How does a protein grip a surface that mixes positive charge with exposed nonpolar groups? That is the problem posed by this site on a bacterial glutathione S-transferase-like protein, where lysine and arginine lie alongside proline, phenylalanine and isoleucine.

Target: MIKLYQFQTCPFCIKVRNKLDEMELDYETIEVPKDKAKRTKIKELSGQIKVPVIEDSDGTVVNDSRKIIEYLEEKYS

The starting binder is an antibody Fv: VH: QVQLQQSGPELVKPGVSVKISCKASGYTFTYYDMYWVKQRPGQGLEWIGWIYPYDGDTKYNEKFKGKATLTADTSSSTASMQLSSLTSEDSAVYFCARDDEGELAYWGQGTSVTVSS VL: DIVLTQSPASLAVSLGQRATISCRASESVTTYSVTFLNWYQQKPGQPPKLLIYRASTLQSGIPARFSGSGSRTDFTLTINPVEADDVATYYCQQSLNYPYTFGSGTKLEIK

A model of the two together, with the target as the first chain:
């Protein structure tokens, strides 16, 4: 199960959600605070605080919506 | 309130380098990419690149690789751009701008660089 | 590179009338129902000022007489009614693919 760290109105998060839906991949959304100071989970996970971030079932972590889409296409298509 | 204060105008000779600074205040400097944009007189806008002060990551427009070098000093909340081997084509106004998810709502006042022989 | 072609390069509009500025992208800047196209206003000696983001969302503090529309490759900035304060150059900009690019600009004048 892919975990997508995101918030609903983030345009780059929307881009990744729509890619996941198009590829029919199962994923779970994890709410990230809009307040950047409170983004402790993705800071620990990815070493940075921008969204979106994915964590794949094998423990792979990818941030940056373009890199996420490239990763998904390479691994799952 | 968010402010980006750029360094003053530069008049320089061809072949030298110049460093333009952009001091951020009113927000957490490490939370946002800093973009750099070039505008030649009477011309449009060109994206040079961005730096992410949080981890120092950068992305450059290929046209400006080798010309521009972006750095950030988190202790002073200052982003800087060095322009090397200046020619008359580098005479322009250079802007820093804070990116928030693809949106540039806050800009520095611009720094004029004039390269004269 | 995504090329943004603005038209017209300049226009003169009477006060109180509508101005329409076009931006055409060489490839889609809309992907997965999200559009990465912004509009800026720039007056001489000033930095650009963000007007519209994501094609149609009005930036906070910008008057409602500015509006944006379009998707994929064809975009329009509309100023209605035009006021004297609107004399400026207008730029579209895409943030979908590197290198990020700006349109060539459209200069608005009052006739």
């Amino acid at each position: 199960m892919i975990k997508l760290y995101q918030f609903q109105t983030c345009p780059f998060c929307i881009k990744v959600r729509n890619k996941l839906d198009e590829m029919e991949l199962d994923y779970e959304t994890i709410e990230v605070p809009k307040d950047k100071a409170k983004r402790t989970k993705i800071k620990e996970l990815s070493g940075q605080i921008k969204v979106p971030v994915i964590e794949d079932s094998d423990g792979t972590v990818v941030n940056d919506s373009r890199k996420i889409i490239e990763y998904l296409e390479e691994k799952y298509s | 309130q968010v402010q980006l204060q750029q360094s003053g105008p530069e008049l320089v000779k061809p072949g030298v380098s110049v460093k333009i600074s952009c001091k951020a205040s009113g927000y957490t400097f490490t939370y946002y990419d800093m973009y750099w944009v070039k505008q030649r007189p009477g011309q449009g806008l060109e994206w040079i690149g961005w730096i992410y002060p949080y981890d120092g990551d950068t992305k450059y427009n290929e046209k400006f690789k080798g010309k521009a070098t972006l750095t950030a000093d988190t202790s002073s909340s200052t982003a800087s751009m060095q322009l090397s081997s200046l020619t008359s084509e580098d005479s322009a106004v250079y802007f820093c701008a804070r990116d928030d998810e693809g949106e540039l709502a806050y800009w520095g006042q611009g720094t004029s660089v004039t390269v004269s022989s | 590179d995504i090329v943004l072609t603005q038209s017209p390069a300049s226009l003169a509009v009477s006060l109180g009338q509508r101005a329409t500025i076009s931006c055409r992208a060489s490839e889609s800047v809309t992907t997965y129902s999200v559009t990465f196209l912004n509009w800026y206003q720039q007056k001489p000696g000033q930095p650009p000022k963000l007007l519209i983001y994501r094609a149609s969302t009005l930036q906070s503090g910008i008057p409602a007489r500015f509006s944006g529309s379009g998707s994929r490759t064809d975009f329009t900035l509309t100023i209605n009614p035009v006021e004297a304060d609107d004399v400026a150059t207008y730029y579209c900009q895409q943030s979908l693919n590197y290198p990020y690019t700006f349109g060539s600009g459209t200069k608005l004048e009052i006739k």

Binder residues are labelled heavy or light, and numbering runs sequentially along each chain. All structures and binding effects here are computed, and would need experiments to confirm them.

## Mutant 1: heavy D99E

Here heavy D99E keeps predicted binding steady. The aspartate in CDR-H3 has no lasting contact, and the longer glutamate only grazes target F12. Heavy D57 gains a salt bridge to target K67, while light Y32 loses its backbone hydrogen bond to target N18. These may offset each other, and the edit is not kept.

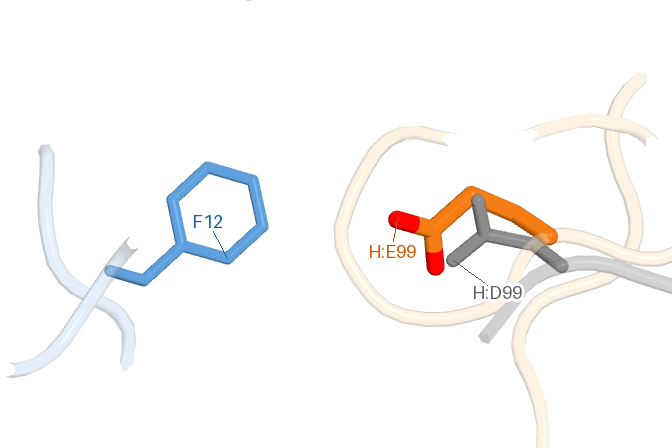
Heavy D99E near target F12, with the old side chain gray, the new one orange and target residues blue. In every panel, a dashed line is a polar contact in that particular model; some don't hold up in repeat predictions, and the text doesn't count them.

## Mutant 2: light V34I

The light V34I variant is predicted to bind worse. Valine in CDR-L1 rests against target P11 and I14. Isoleucine adds just one carbon, yet yields no reliable pose, which suggests a tight space.

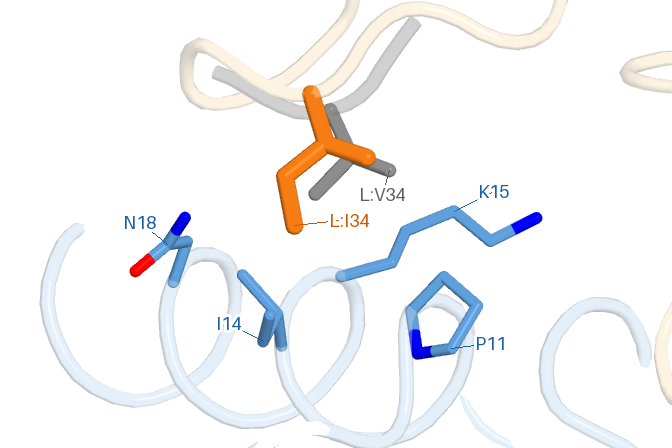
Light V34I overlaid on the earlier pose, with target P11, I14, K15 and N18.

## Mutant 3: heavy Y31Q

Compared with the best design so far, heavy Y31Q produces far looser modelled binding. The CDR-H1 tyrosine lies against target K36, A37 and I49, and the glutamine variant cannot be placed with confidence. A broad ring probably covers these nonpolar surfaces, including the lysine's carbon chain, better than a flexible amide.

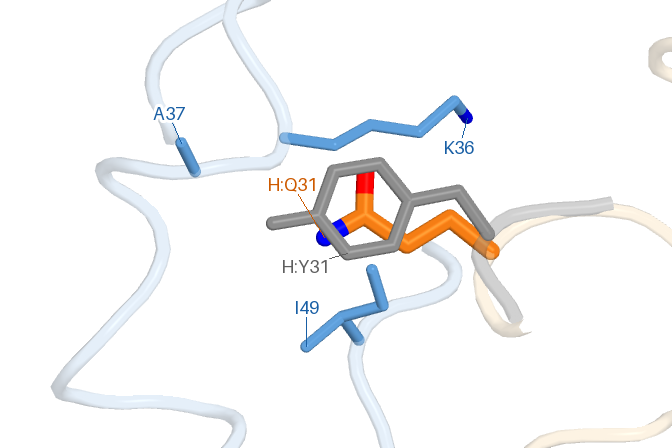
Heavy Y31Q overlaid on the earlier pose, with target K36, A37 and I49.

## Mutant 4: heavy E101V

Heavy E101V renders the binder less sticky in the prediction. The CDR-H3 glutamate packs against target P11 and F12. Valine might seem a natural partner for them, but its pose is uncertain. Glutamate's reach or charge may matter more than added hydrophobicity.

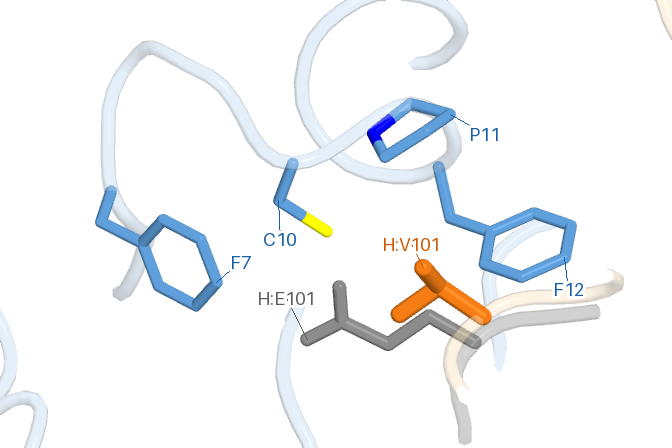
Heavy E101V with target F7, C10, P11 and F12.

## Mutant 5: heavy D33E

With heavy D33E, the expected hold on the target is looser. The CDR-H1 aspartate forms a salt bridge with target K50, whereas glutamate gives no dependable pose. Since the charge is unchanged, the pairing probably depends on side-chain length.

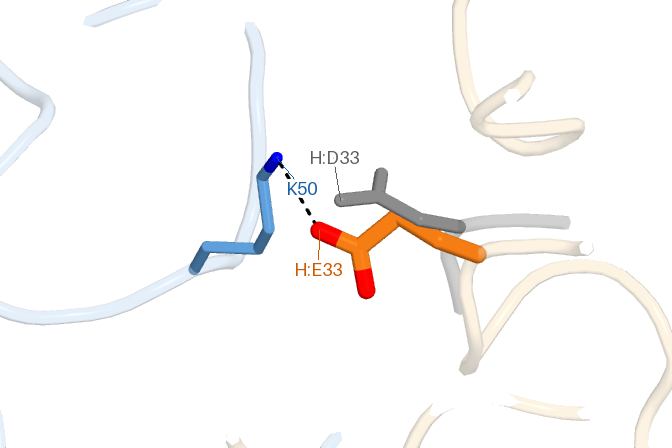
Heavy D33E with target K50.

## Mutant 6: light L96I

The light L96I variant roughly matches the best design so far in predicted strength. Leucine in CDR-L3 makes a backbone hydrogen bond to target R66, while isoleucine merely brushes R66 and K15. Losing that bond has little apparent cost, and leucine stays.

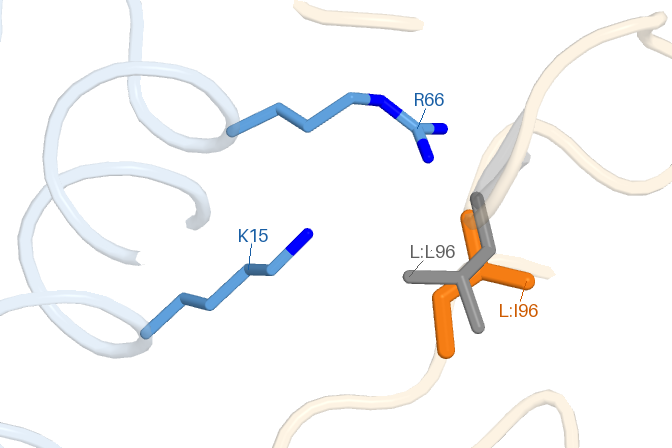
Light L96I with target K15 and R66.

## Mutant 7: light V34Y

Here light V34Y lowers predicted binding. Valine's fit against target P11 and I14 gives way to an uncertain pose. As with isoleucine, extra bulk is a plausible cause.

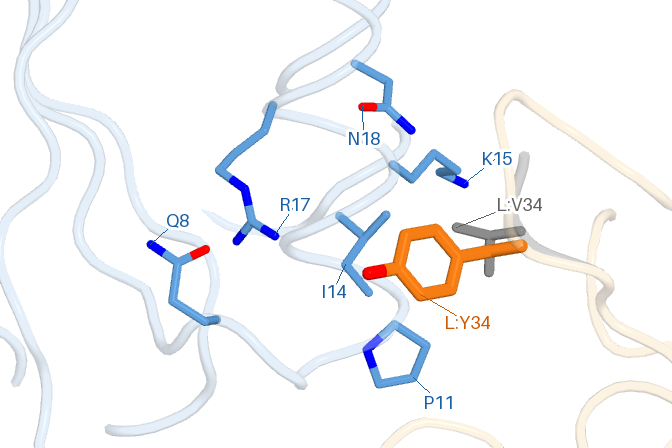
Light V34Y overlaid on the earlier pose, with target residues including P11, I14, K15 and N18.

## Mutant 8: heavy Y32L

The heavy Y32L variant is expected to bind about the same. The CDR-H1 tyrosine leans on target K36, which leucine hardly reaches. Heavy Y52 gains packing with target Q48 and heavy D57 pairs with target K67, but heavy Y31 leaves target A37 and light L96 loses its bond to target R66. The trade appears even, and tyrosine stays.

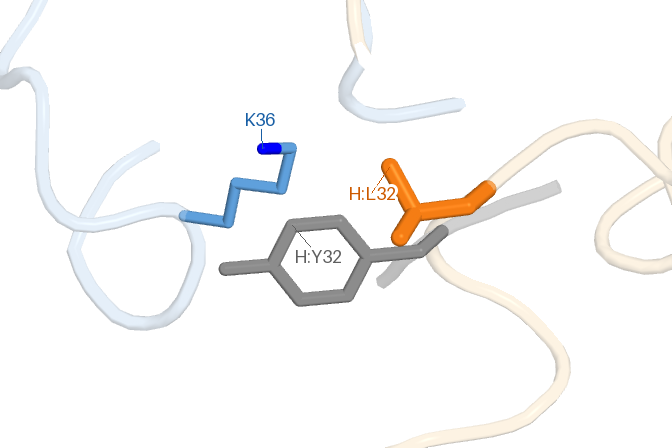
Heavy Y32L with target K36.

## Mutant 9: light Y98G

Light Y98G produces modelled binding comparable to the best design so far. Glycine gives up the CDR-L3 ring's packing on target R66. Heavy K59 moves near that like-charged arginine, light Y32 loses hydrogen bonds to target N18 and E22, and light F36 leaves target K15.

New hydrogen bonds, from heavy Y52 to target Q48 and light N97 to target K15, may compensate. The edit is not kept.

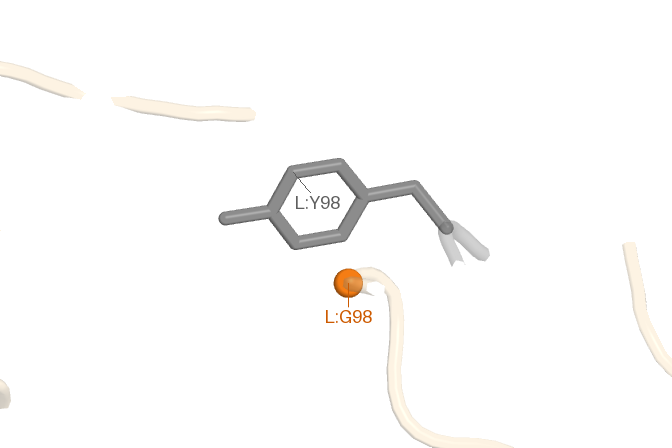
Light Y98G, with the old binder overlaid on the new pose and no target residue close enough to draw.

## Mutant 10: heavy D55N

Heavy D55N makes the binder stickier in the prediction. The CDR-H2 aspartate skims target Q48, and asparagine skims both G47 and Q48, while light Y32 loses its hydrogen bond to target E22. These contacts do not explain the gain, though a neutral amide may sit more comfortably beside this uncharged stretch of loop. This becomes the best design so far.

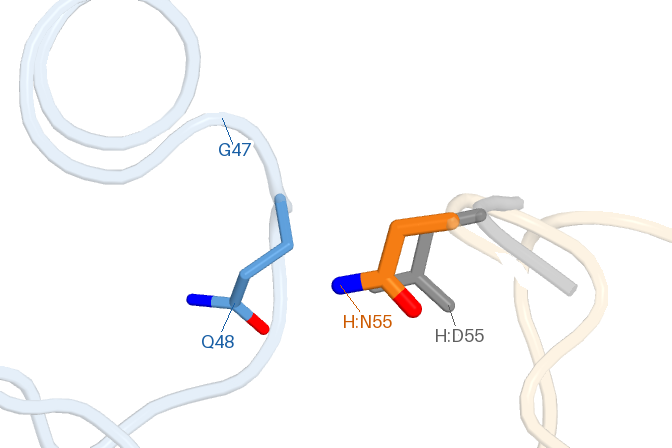
Heavy D55N with target G47 and Q48.

## Mutant 11: light V34F

With light V34F, added to heavy D55N, the computed hold is looser. Valine's packing on target P11 and I14 is again replaced by an unreliable pose. Phenylalanine lacks tyrosine's hydroxyl, so size looks like the shared problem.

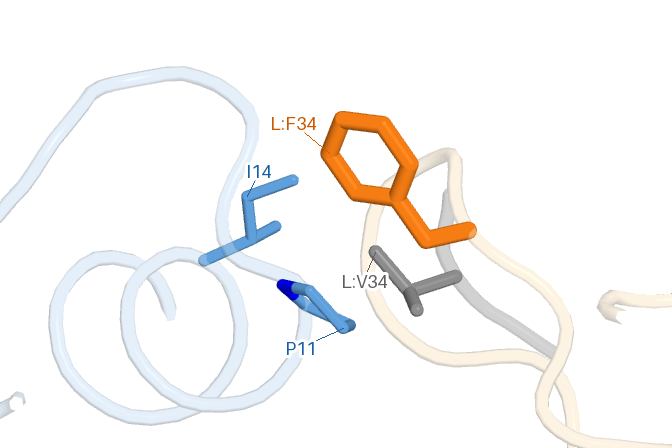
Light V34F overlaid on the earlier pose, with target P11 and I14.

## Mutant 12: light V34L

The light V34L variant loses predicted strength against the best design so far. Leucine keeps target I14 but exchanges P11 for T9. Light T31 also loses target K15, and light R54 loses target P11. The larger side chain seems to displace its neighbours, so valine stays.

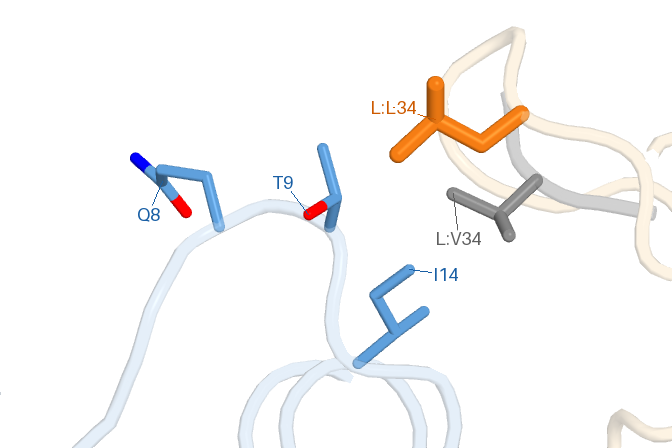
Light V34L, with the old binder overlaid on the new pose, beside target Q8, T9 and I14.

## Mutant 13: heavy D99E

Here heavy D99E, now alongside heavy D55N, raises predicted binding. As before, aspartate has no stable contact and glutamate just reaches target F12. Heavy E101 loses its packing on F12, so the contacts offer no clear explanation. The earlier neutral result may reflect the different background or variation between predictions. Both edits are carried forward.

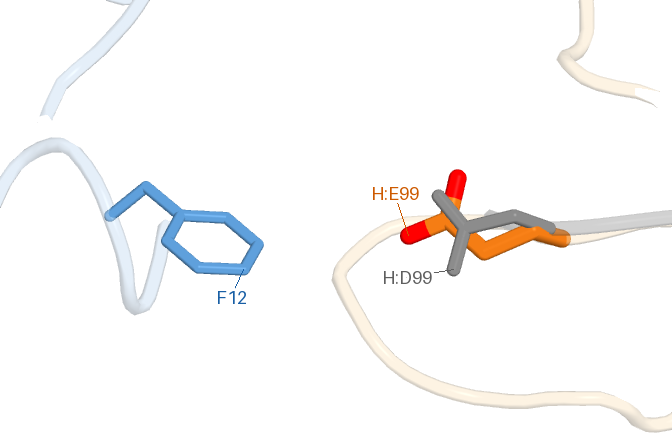
Heavy D99E with target F12.

## Mutant 14: light R54Y

The light R54Y variant is predicted to bind worse. Arginine in CDR-L2 packs against target P11, as does tyrosine, but heavy E101 loses its own contact with that proline. Arginine's flexibility or charge may help hold the neighbouring glutamate in place.

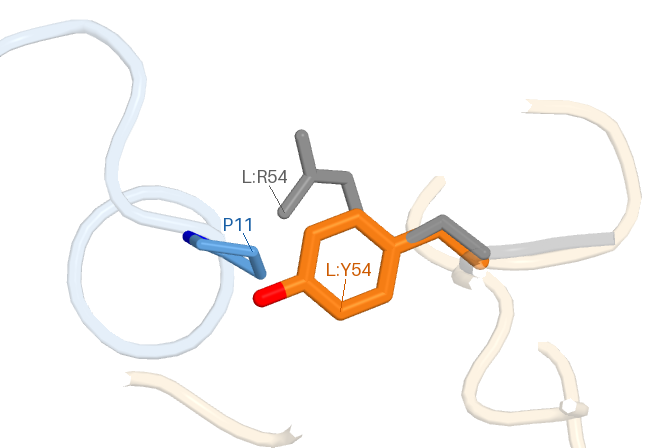
Light R54Y with target P11.

## Mutant 15: heavy D100L

Compared with the best design so far, heavy D100L produces looser modelled binding. In that design, the CDR-H3 aspartate forms a salt bridge with target K36. Leucine cannot pair with a charge and finds no steady contact instead, which probably accounts for the loss.

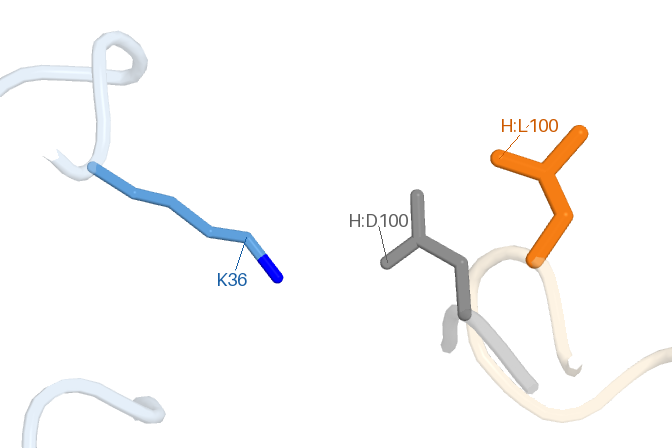
Heavy D100L with target K36.

## Mutant 16: heavy G102K

Heavy G102K renders the binder far less sticky in the prediction. The CDR-H3 glycine lightly touches target F12, while lysine settles on no target residue. Light F36 loses target P11, although heavy Y52 gains target Q48. Lysine may distort a loop that needs glycine, and its charge is a doubtful match for this basic surface.

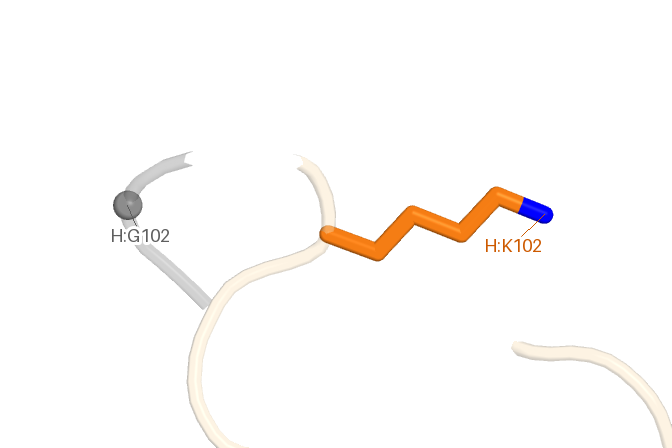
Heavy G102K, with the old binder overlaid on the new pose and no target residue near enough to show.

## Mutant 17: heavy E101N

With heavy E101N, the expected hold is looser. Glutamate now packs against target F7 and P11, whereas asparagine retains only P11. Both asparagine and valine are shorter and uncharged, so these mutants cannot separate the value of reach from that of charge.

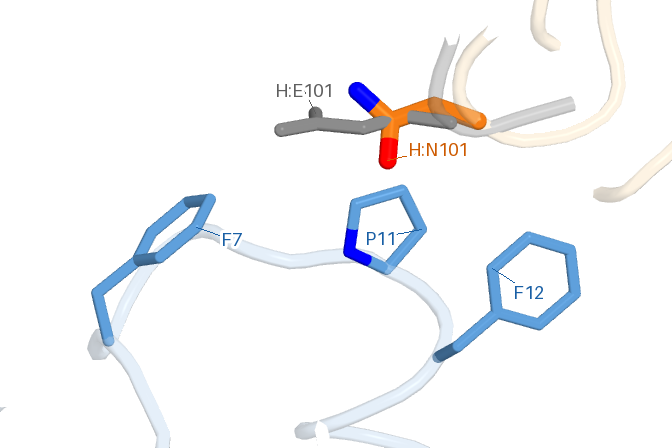
Heavy E101N with target F7, P11 and F12.

## Mutant 18: light L96N

The light L96N variant gains greatly in predicted strength over the best design so far. Leucine by now only grazes target K15, while asparagine makes a backbone hydrogen bond to target R66. Light V34 gains packing on target K15, and light Y32 loses packing on target N18.

The starting leucine also made that bond, and isoleucine lost it at little cost, so the bond is unlikely to be the whole explanation. A polar side chain may suit these charged surroundings better than either hydrocarbon. The edit is kept.

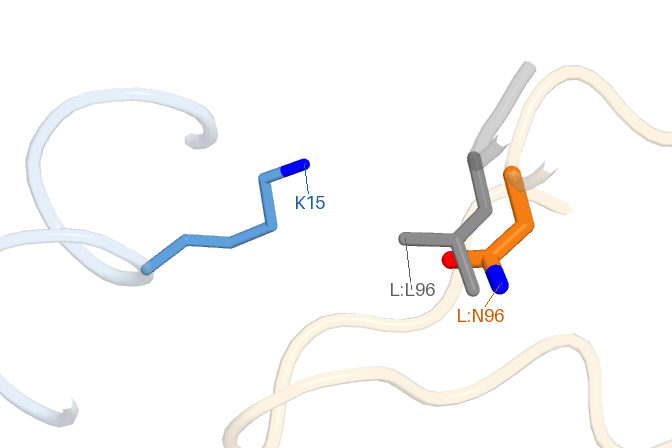
Light L96N with target K15.

## What this target wants

The best design overall carries heavy D55N, heavy D99E and light L96N. It has a confidently modelled interface and is predicted to bind far better than the start.

Final design: VH: QVQLQQSGPELVKPGVSVKISCKASGYTFTYYDMYWVKQRPGQGLEWIGWIYPYNGDTKYNEKFKGKATLTADTSSSTASMQLSSLTSEDSAVYFCAREDEGELAYWGQGTSVTVSS VL: DIVLTQSPASLAVSLGQRATISCRASESVTTYSVTFLNWYQQKPGQPPKLLIYRASTLQSGIPARFSGSGSRTDFTLTINPVEADDVATYYCQQSNNYPYTFGSGTKLEIK

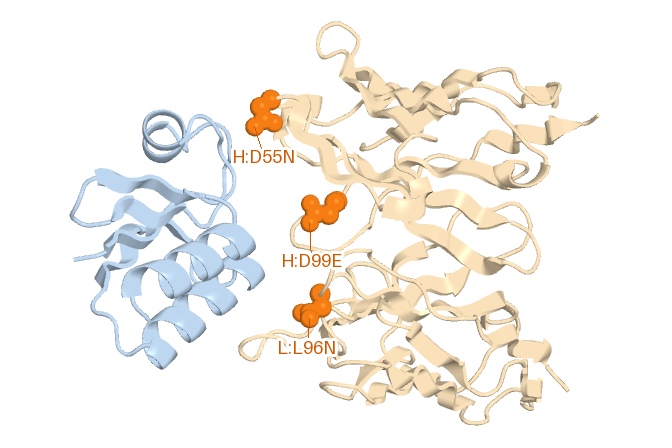
The final complex, with the target pale blue, the binder pale orange and side chains that differ from the start as orange spheres.

Around target K36, I49 and K50, the predictions favor an aromatic ring at heavy 31 and a short acid at heavy 33. Aspartate is also preferred to leucine at heavy 100, although its salt bridge is not among the final model's main contacts. Heavy Y52 and Y54 add packing but were not varied.

Around target P11, F12 and I14, the predictions favor a compact valine at light 34, arginine at light 54, glutamate at heavy 101 and glycine at heavy 102. Light Y32 and F36, also unvaried, cover the adjoining helix surface. Beside target R66, asparagine is preferred at light 96. At the margins, the computed gains come from asparagine at heavy 55 and, in its company, glutamate at heavy 99.

The rings at heavy 32 and light 98 appear more negotiable. The predictions argue against enlarging light 34, lengthening heavy 33, removing the ring at heavy 31, neutralizing heavy 100 or 101, or putting lysine at heavy 102.